User: The target is a glutaredoxin family protein from Desulfobulbales.

Target sequence: MTENAMNKMPVRIYSLSTCVHCAALKKMLQRHDIPFEFTDIDLMAKDERRQFLQEIAPYNPQKTFPIIIINNKAIVGFRREMIERELGIS

Starting nanobody, numbered sequentially along the chain: QVQLQESGGGLVQAGGSLRLSCAASGRTNFIYAMGWFRQAPGKEREFVATVYLISGRTVYADFVKGRFTLSRDNAKNMVYLQMNSLKPEDTAVYYCGAGLRPPAKFSEEKVDYWGQGTQVTVSS

Predicted complex (target, then binder):
Amino acid sequence: MTENAMNKMPVRIYSLSTCVHCAALKKMLQRHDIPFEFTDIDLMAKDERRQFLQEIAPYNPQKTFPIIIINNKAIVGFRREMIERELGIS
Amino acid sequence: QVQLQESGGGLVQAGGSLRLSCAASGRTNFIYAMGWFRQAPGKEREFVATVYLISGRTVYADFVKGRFTLSRDNAKNMVYLQMNSLKPEDTAVYYCGAGLRPPAKFSEEKVDYWGQGTQVTVSS
């Protein structure tokens, strides 16, 4: 019997509060009952936001959001097929 | 909610090598940075090296450059510290630390979870 990915630890999301793709991701996860927690980096304290953006800049030069942590892997952008594969859904 | 377990410490002669391991379990999706600190007898705990989870960027303390290499195995939630050209002054308890918040700089005060430590003793 294959266990459902929904029984695993929550997904971590770094998002922007006004980002359409970030909202779409959250809705997809809710629809599939996937637990998640998110941080809207545009609502972080100014110094923390600046340091976060500086830290990820070499990895994410286009400043693409959301950034999703699934199974200890970071995925940049709402890459639906990759995200569904990591979550074990189709 | 995050547990860290170090291993790989021991006794080694000066000039030798050791590899330290830190295994993370629990809510590992929420780790932003993982790294190593050390504390020699009678001294304050000091930063050794860190890796940032999203970027993969590593940062080393000045005294470590060229001798220690930090790496991470994402699939296993493991962080490794390869220590080469060890000196007696590297003798210390080495602690694995994990931070869940984006820090300006990963420092001891930003660590949210610590391991129990592993002893490294370098004899001359």

Expert: The structures and all effects on binding described here are computed, not measured, and come from a model's assessment of each predicted interface.

User: What does N29L do to the nanobody?

Expert: It makes binding far less likely, by the model. In CDR1, N29 rests against target M9 and I69 and hydrogen-bonds to the backbone of P10, N71 and N72. With leucine, the nanobody cannot be placed reliably. Leucine is similar in size but has no amide, so losing those bonds is a plausible cause. The starting design remains the template, the design on which edits are made.

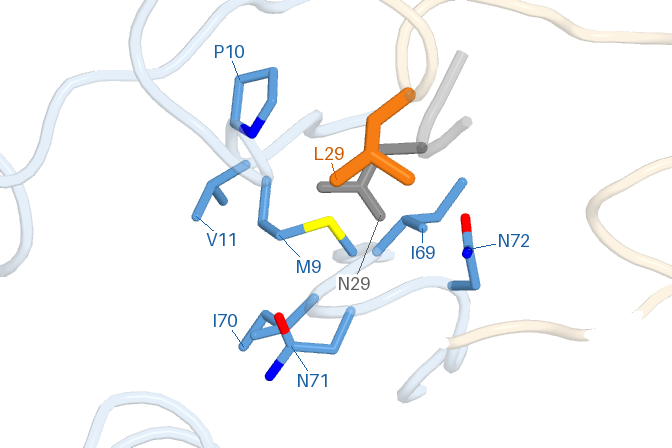
N29L near target M9, P10, I69 and N72, with the old side chain gray, the new one orange and target residues blue. Each close-up shows one of several predicted models, with close polar atoms joined by dashes; only those that persist from model to model count as bonds in the text.

User: How about S55R, in CDR2?

Expert: By the model, this candidate is more likely to bind. S55 hydrogen-bonds to target E55, whereas arginine reaches along the helix to touch I56 and bond to the backbone of A57. Its length and hydrogen-bond donors seem to outweigh a lost contact between binder I54 and target Y59. S55R joins the template.

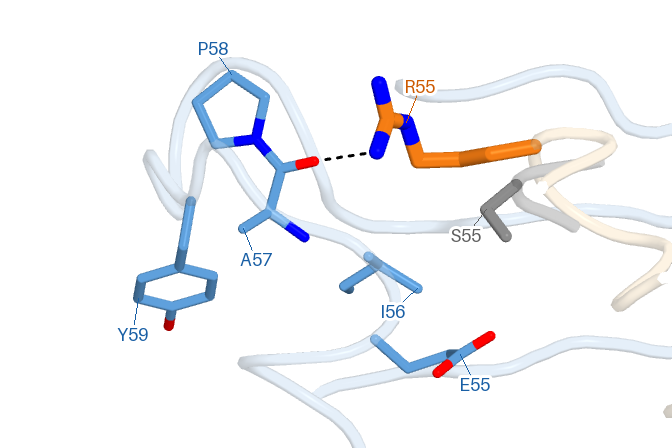
S55R beside target E55, I56 and A57.

User: What if F30Y, R57K and A104G go in together?

Expert: The predicted chance of binding drops sharply, and the template stays. Binder F30 lies across target P10, R12 and E37, binder R57 forms a salt bridge with target E55, and binder A104 touches target Q51. The candidate has no trustworthy pose, and the added hydroxyl, shorter cation and missing methyl cannot be judged separately.

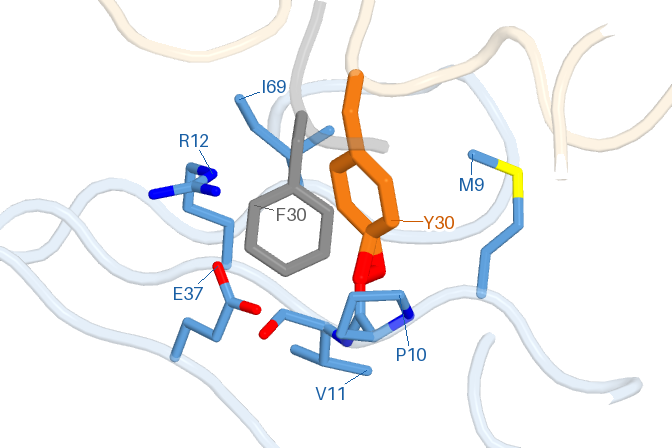
F30Y near target P10, R12 and E37.

User: And L53M with L100T and E108D?

Expert: The model finds this combination more likely to bind, and all three edits enter the template. Position 53 in CDR2 and positions 100 and 108 in CDR3 make no consistent contact with the target before or after. Contacts therefore do not explain the gain, though an indirect effect on loop shape is possible.

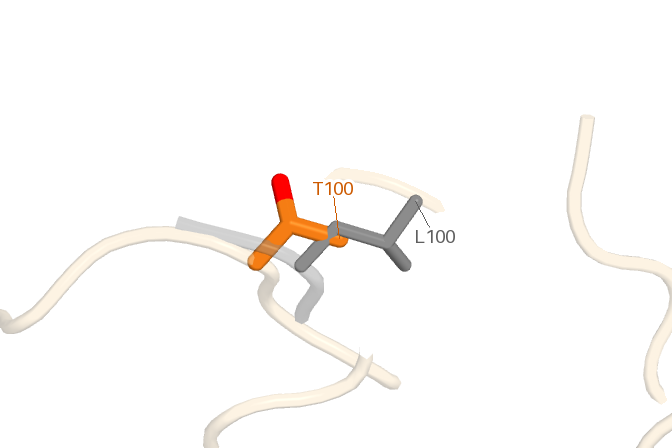
L100T, with no target residue close enough to be drawn.

User: What happens with N29F?

Expert: Binding becomes much less likely in the prediction, so N29 stays. Its contacts with target M9 and I69 and its bonds to the P10 and N72 backbone give way to an uncertain pose. Like leucine, phenylalanine cannot make those side-chain bonds, and its ring may also crowd the site.

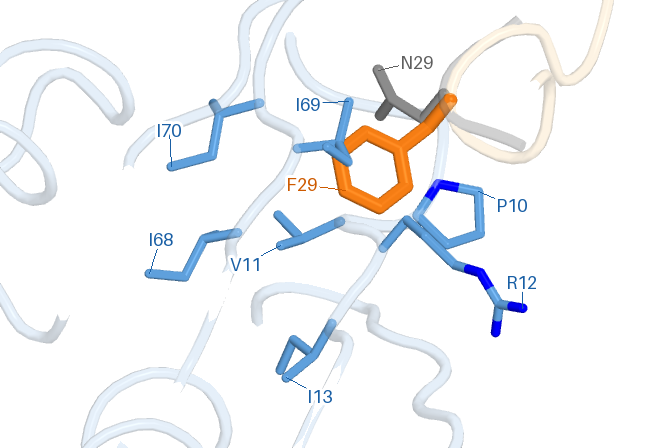
N29F near target P10, R12 and I69, with the variant laid onto the template's pose.

User: How does Y52L with R101W fare?

Expert: This pair is far less likely to bind, by the model, and is not kept. In the template, binder Y52 leans on target E55, while R101 in CDR3 lies against target E48 and forms a salt bridge with it. The candidate has no dependable placement. Losing either the ring or the positive charge beside this acidic helix could be responsible.

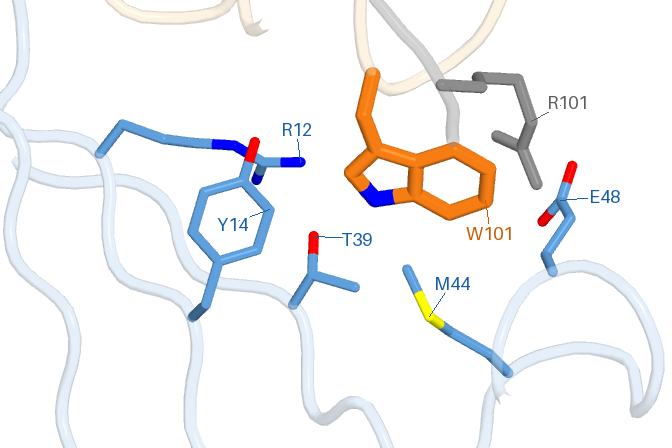
R101W near target M44 and E48, with the variant laid onto the template's pose.

User: What about Y32F and A104M?

Expert: The model rates binding much less likely, leaving the template unchanged. Y32 in CDR1 sits against target F52 and E55, and A104 in CDR3 meets Q51 on the same helix. With the hydroxyl removed from one and bulk added to the other, no clear pose emerges. Either edit could account for that.

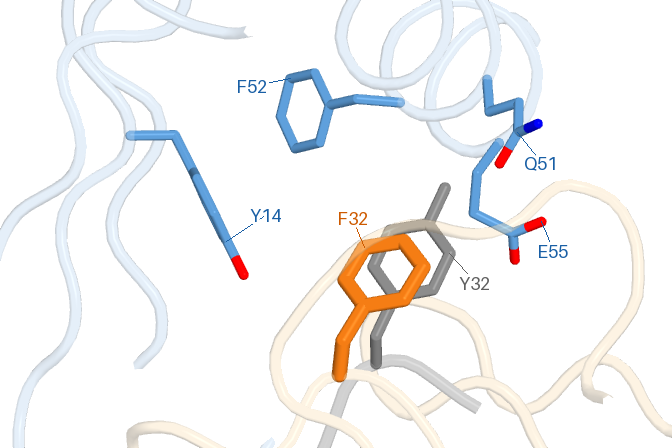
Y32F near target Q51, F52 and E55.

User: Suppose position 55 goes back to serine, with R55S?

Expert: That is less likely to bind, by the model, so arginine stays. In the current template, R55 forms a salt bridge with target E55, bonds to its backbone and lies against P58 and Y59. Serine offers just a hydrogen bond to E55, although binder I54 regains target Y59. The reversal supports the idea that reach and positive charge suit this spot.

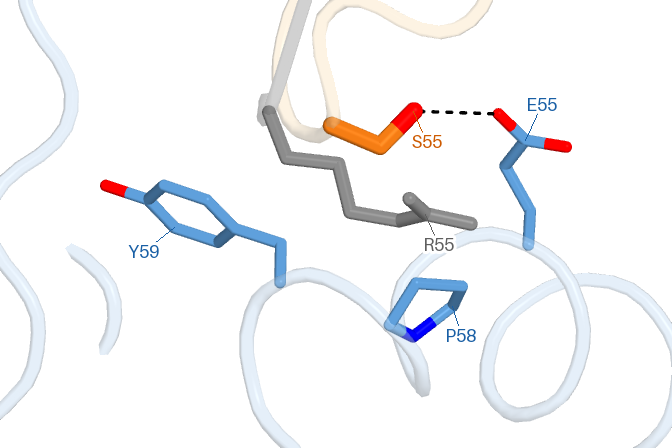
R55S beside target E55, P58 and Y59.

User: What does Y32H do?

Expert: Predicted binding becomes far less likely, and the edit is dropped. Tyrosine covers target F52 and E55, but with histidine the model cannot settle on a pose. A smaller, more polar ring probably makes a poorer partner for the nonpolar F52.

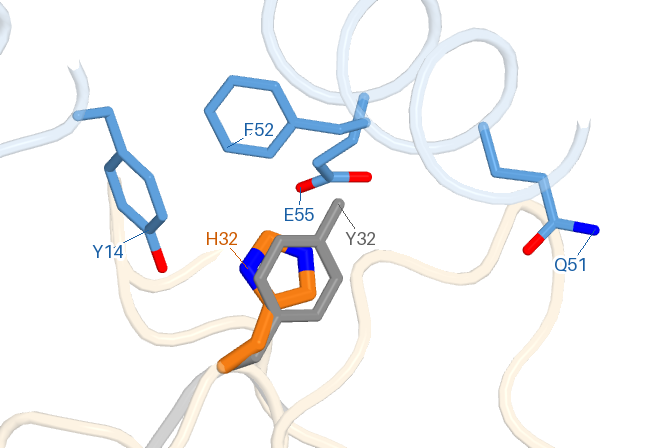
Y32H near target Y14, F52 and E55.

User: How about G99E and P103S, both in CDR3?

Expert: Together they make the nanobody more likely to bind, by the model, and both are carried into the template. Position 99 has no lasting target contact as either residue, and position 103 only grazes target Q51 in both forms. Replacing glycine and proline can alter a loop's flexibility, but the contacts offer no explanation.

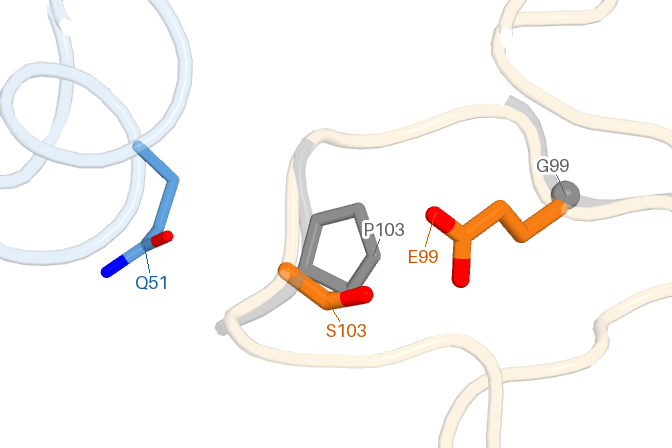
P103S and G99E, with target Q51.

User: What comes of N29Q?

Expert: The model makes this candidate much less likely to bind, and it is set aside. Glutamine touches target P10 but loses asparagine's backbone bonds and its contacts with M9 and I69. Binder T28 also loses its bond to target N72, and binder F30 leaves target P10. New contacts, including binder Y32 with target Q51, do not compensate. Since glutamine keeps the amide, the site appears to need that group at asparagine's exact reach.

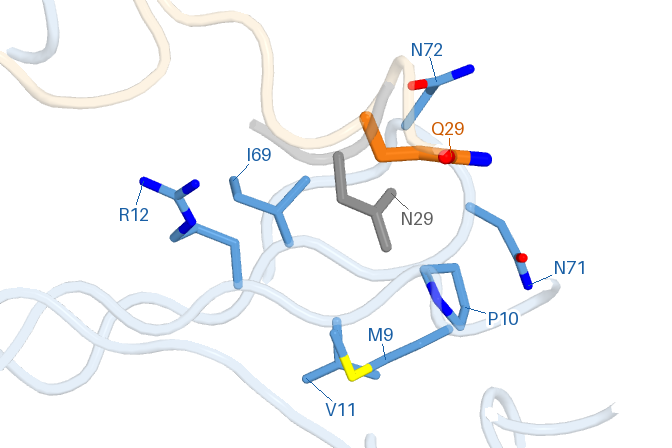
N29Q near target M9, P10, I69 and N72.

User: And F30M?

Expert: By the model, the likelihood of binding falls steeply, so F30 is retained. Methionine keeps the ring's contacts with target P10, R12 and E37 and adds V11. Elsewhere a few contacts appear, but binder R101 loses its salt bridge to target E48 and binder Y32 leaves target E55. Phenylalanine's flat, rigid ring may hold the interface in a way that a flexible chain cannot.

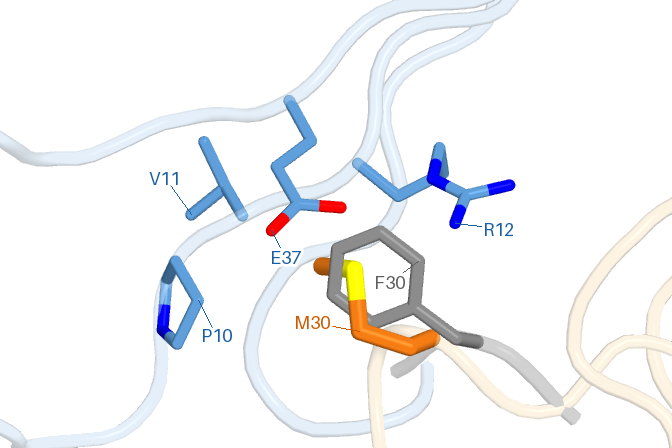
F30M against target P10, V11, R12 and E37.

User: What if N29L is combined with R55K and P102A?

Expert: The result is far less likely to bind in the model, and nothing is carried forward. The edits alter binder N29 at the target's P10 and N72 backbone, binder R55 at target E55, P58 and Y59, and binder P102 against target M44, E48 and F52. No reliable pose remains. N29L had that effect alone earlier, so this says little about the other two.

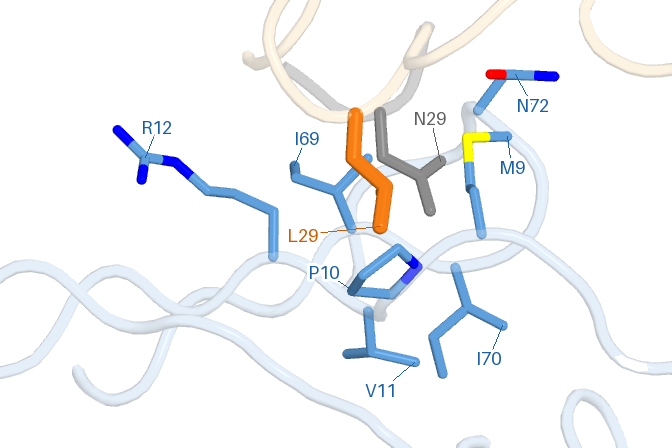
N29L near target M9, P10 and N72, with the variant laid onto the template's pose.

User: How do F30L and Y52R fare together?

Expert: Binding is predicted to be much less likely, and the template holds. The candidate gives up binder F30's ring over target P10, R12 and E37 and binder Y52's ring beside target E55, and its placement is unresolved. Arginine might seem to suit a glutamate, but binder R55 and R57 already pair with that one. Neither edit can be blamed individually.

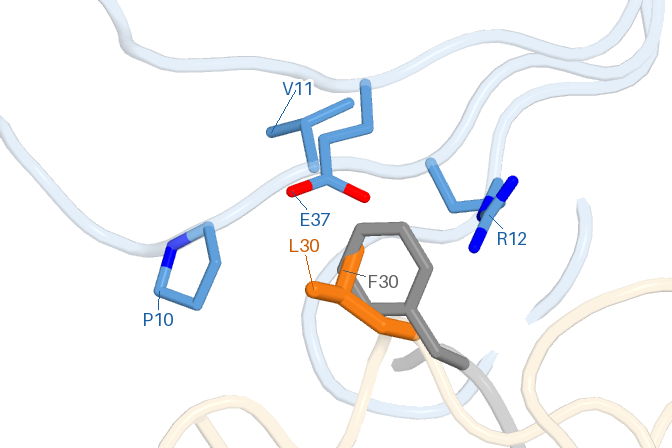
F30L near target P10, R12 and E37.

User: What about R55S, R101T and S103P?

Expert: This candidate is less likely to bind, by the model, and is not adopted. Binder S55 touches target P58 and Y59 without arginine's salt bridge to E55, and binder T101 gives up the bridge to target E48. Binder P103 now nestles against target E48, Q51 and F52, and binder Y32 and Y52 gain bonds to target E55, while binder T28 loses target N72. The lost charge pairs may outweigh the new contacts, though the edits are not separated here.

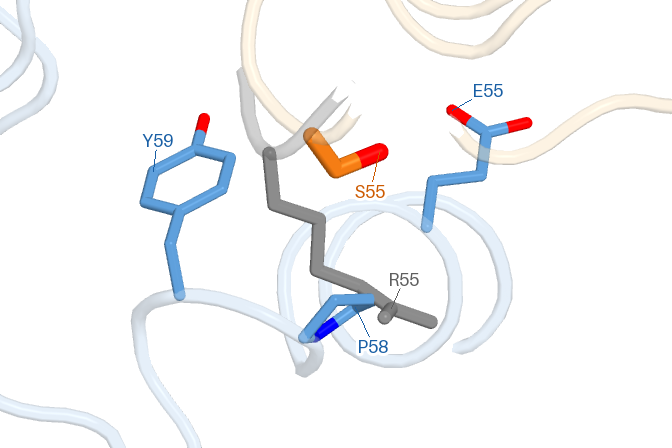
R55S near target E55, P58 and Y59.

User: What do R27Y, F30R and S103Q do?

Expert: They leave binding far less likely, according to the model, so the template is unchanged. Binder Y27 loses arginine's salt bridge to target E37. Binder R30 makes its own bridge to E37 but sits near the like charge of target R12, while binder Q103 only brushes target E48 and Q51. Binder T28 and N29 both lose their bonds to target N72. Repulsion and a loosened CDR1 are plausible contributors.

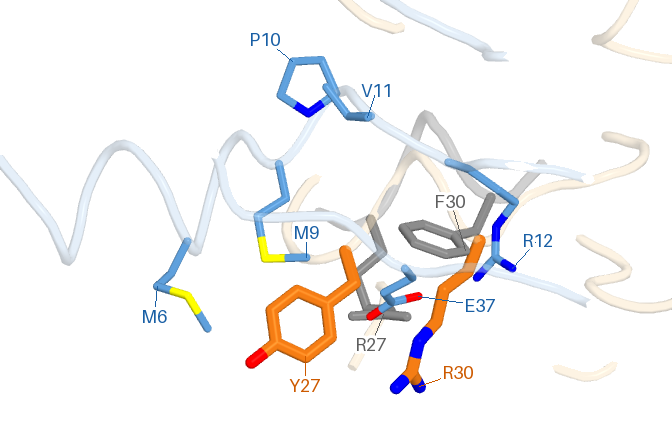
F30R and R27Y near target P10, R12 and E37.

User: And Y32T?

Expert: The model sees a large drop in the chance of binding, and Y32 stays. Threonine only skims target Y14 in place of tyrosine's contacts with F52 and E55. Binder R55 also loses its salt bridge to target E55, and binder R101 no longer lies against target E48. As with histidine, a smaller side chain seems unable to take tyrosine's place against the helix.

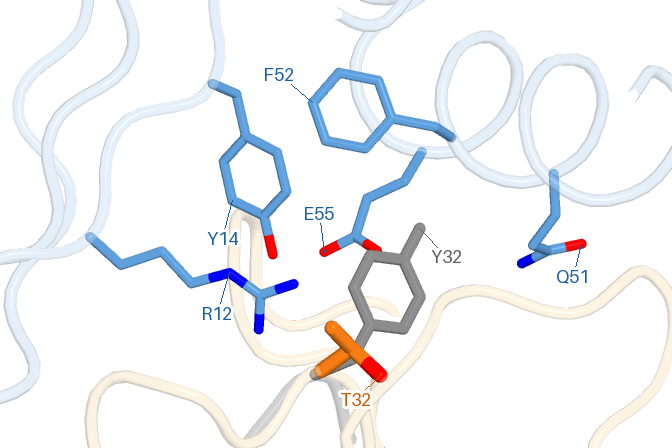
Y32T near target Y14, F52 and E55.

User: How about G26V with N29Q and Y32W?

Expert: By the model, this set is much less likely to bind, and it is not kept. Binder position 26 goes from grazing target M9 to grazing P10, and binder W32 covers target Q51, F52 and E55. The pose shifts, with binder Q29 bonding through its backbone to target E37 in place of asparagine's usual partners. Binder R27, T28 and F30 lose target E37, N72 and P10, respectively. N29Q was already costly alone, so tryptophan's own effect is unknown.

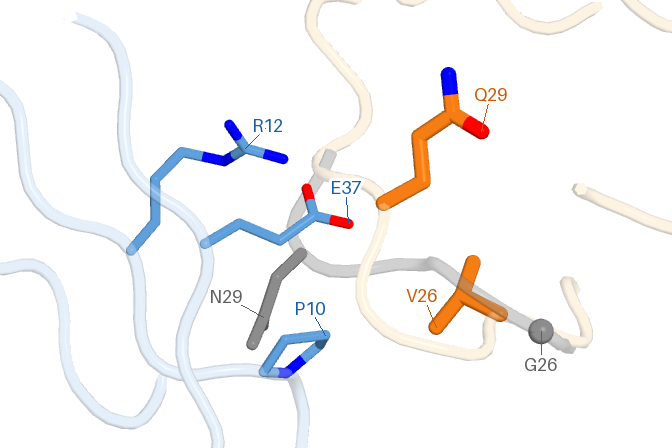
N29Q and G26V near target P10, R12 and E37, with the old binder laid onto the new pose.

User: Which design comes out best overall?

Expert: It is the template carrying L53M, S55R, G99E, L100T, P103S and E108D. By the model, it is far more likely to bind than the starting nanobody, and its interface is predicted with confidence.

Final sequence: QVQLQESGGGLVQAGGSLRLSCAASGRTNFIYAMGWFRQAPGKEREFVATVYMIRGRTVYADFVKGRFTLSRDNAKNMVYLQMNSLKPEDTAVYYCGAETRPSAKFSDEKVDYWGQGTQVTVSS

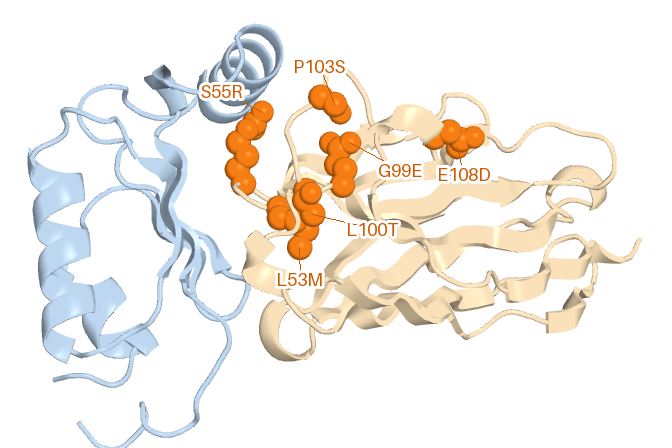
The whole final complex, with the target pale blue, the binder pale orange and side chains that differ from the start as orange spheres.

User: What does this target want from a binder?

Expert: The predictions favor a closely fitted CDR1. Binder N29 supplies a short amide for the target backbone at P10 and N72, F30 lays a ring across target P10, R12 and E37, and Y32 covers target F52 and E55. Around them, binder R27 pairs with target E37, while T28 and framework N74 and N77 bond to target N72.

Along the target's acidic helix, the predictions favor long, positive side chains: binder R55 and R57 for target E55, and R101 for target E48. Only R55 is supported by edits made alone. Binder I54 and P102 provide nonpolar contact around target F52, with Y52 and A104 alongside the helix.

The predictions argue against leucine, phenylalanine or glutamine at binder position 29, methionine at 30, histidine or threonine at 32, and serine at 55. A positive charge close to target R12 also looks risky. Loop positions with little or no target contact appear to leave more room for improvement, although which of those edits help, and why, remains unresolved.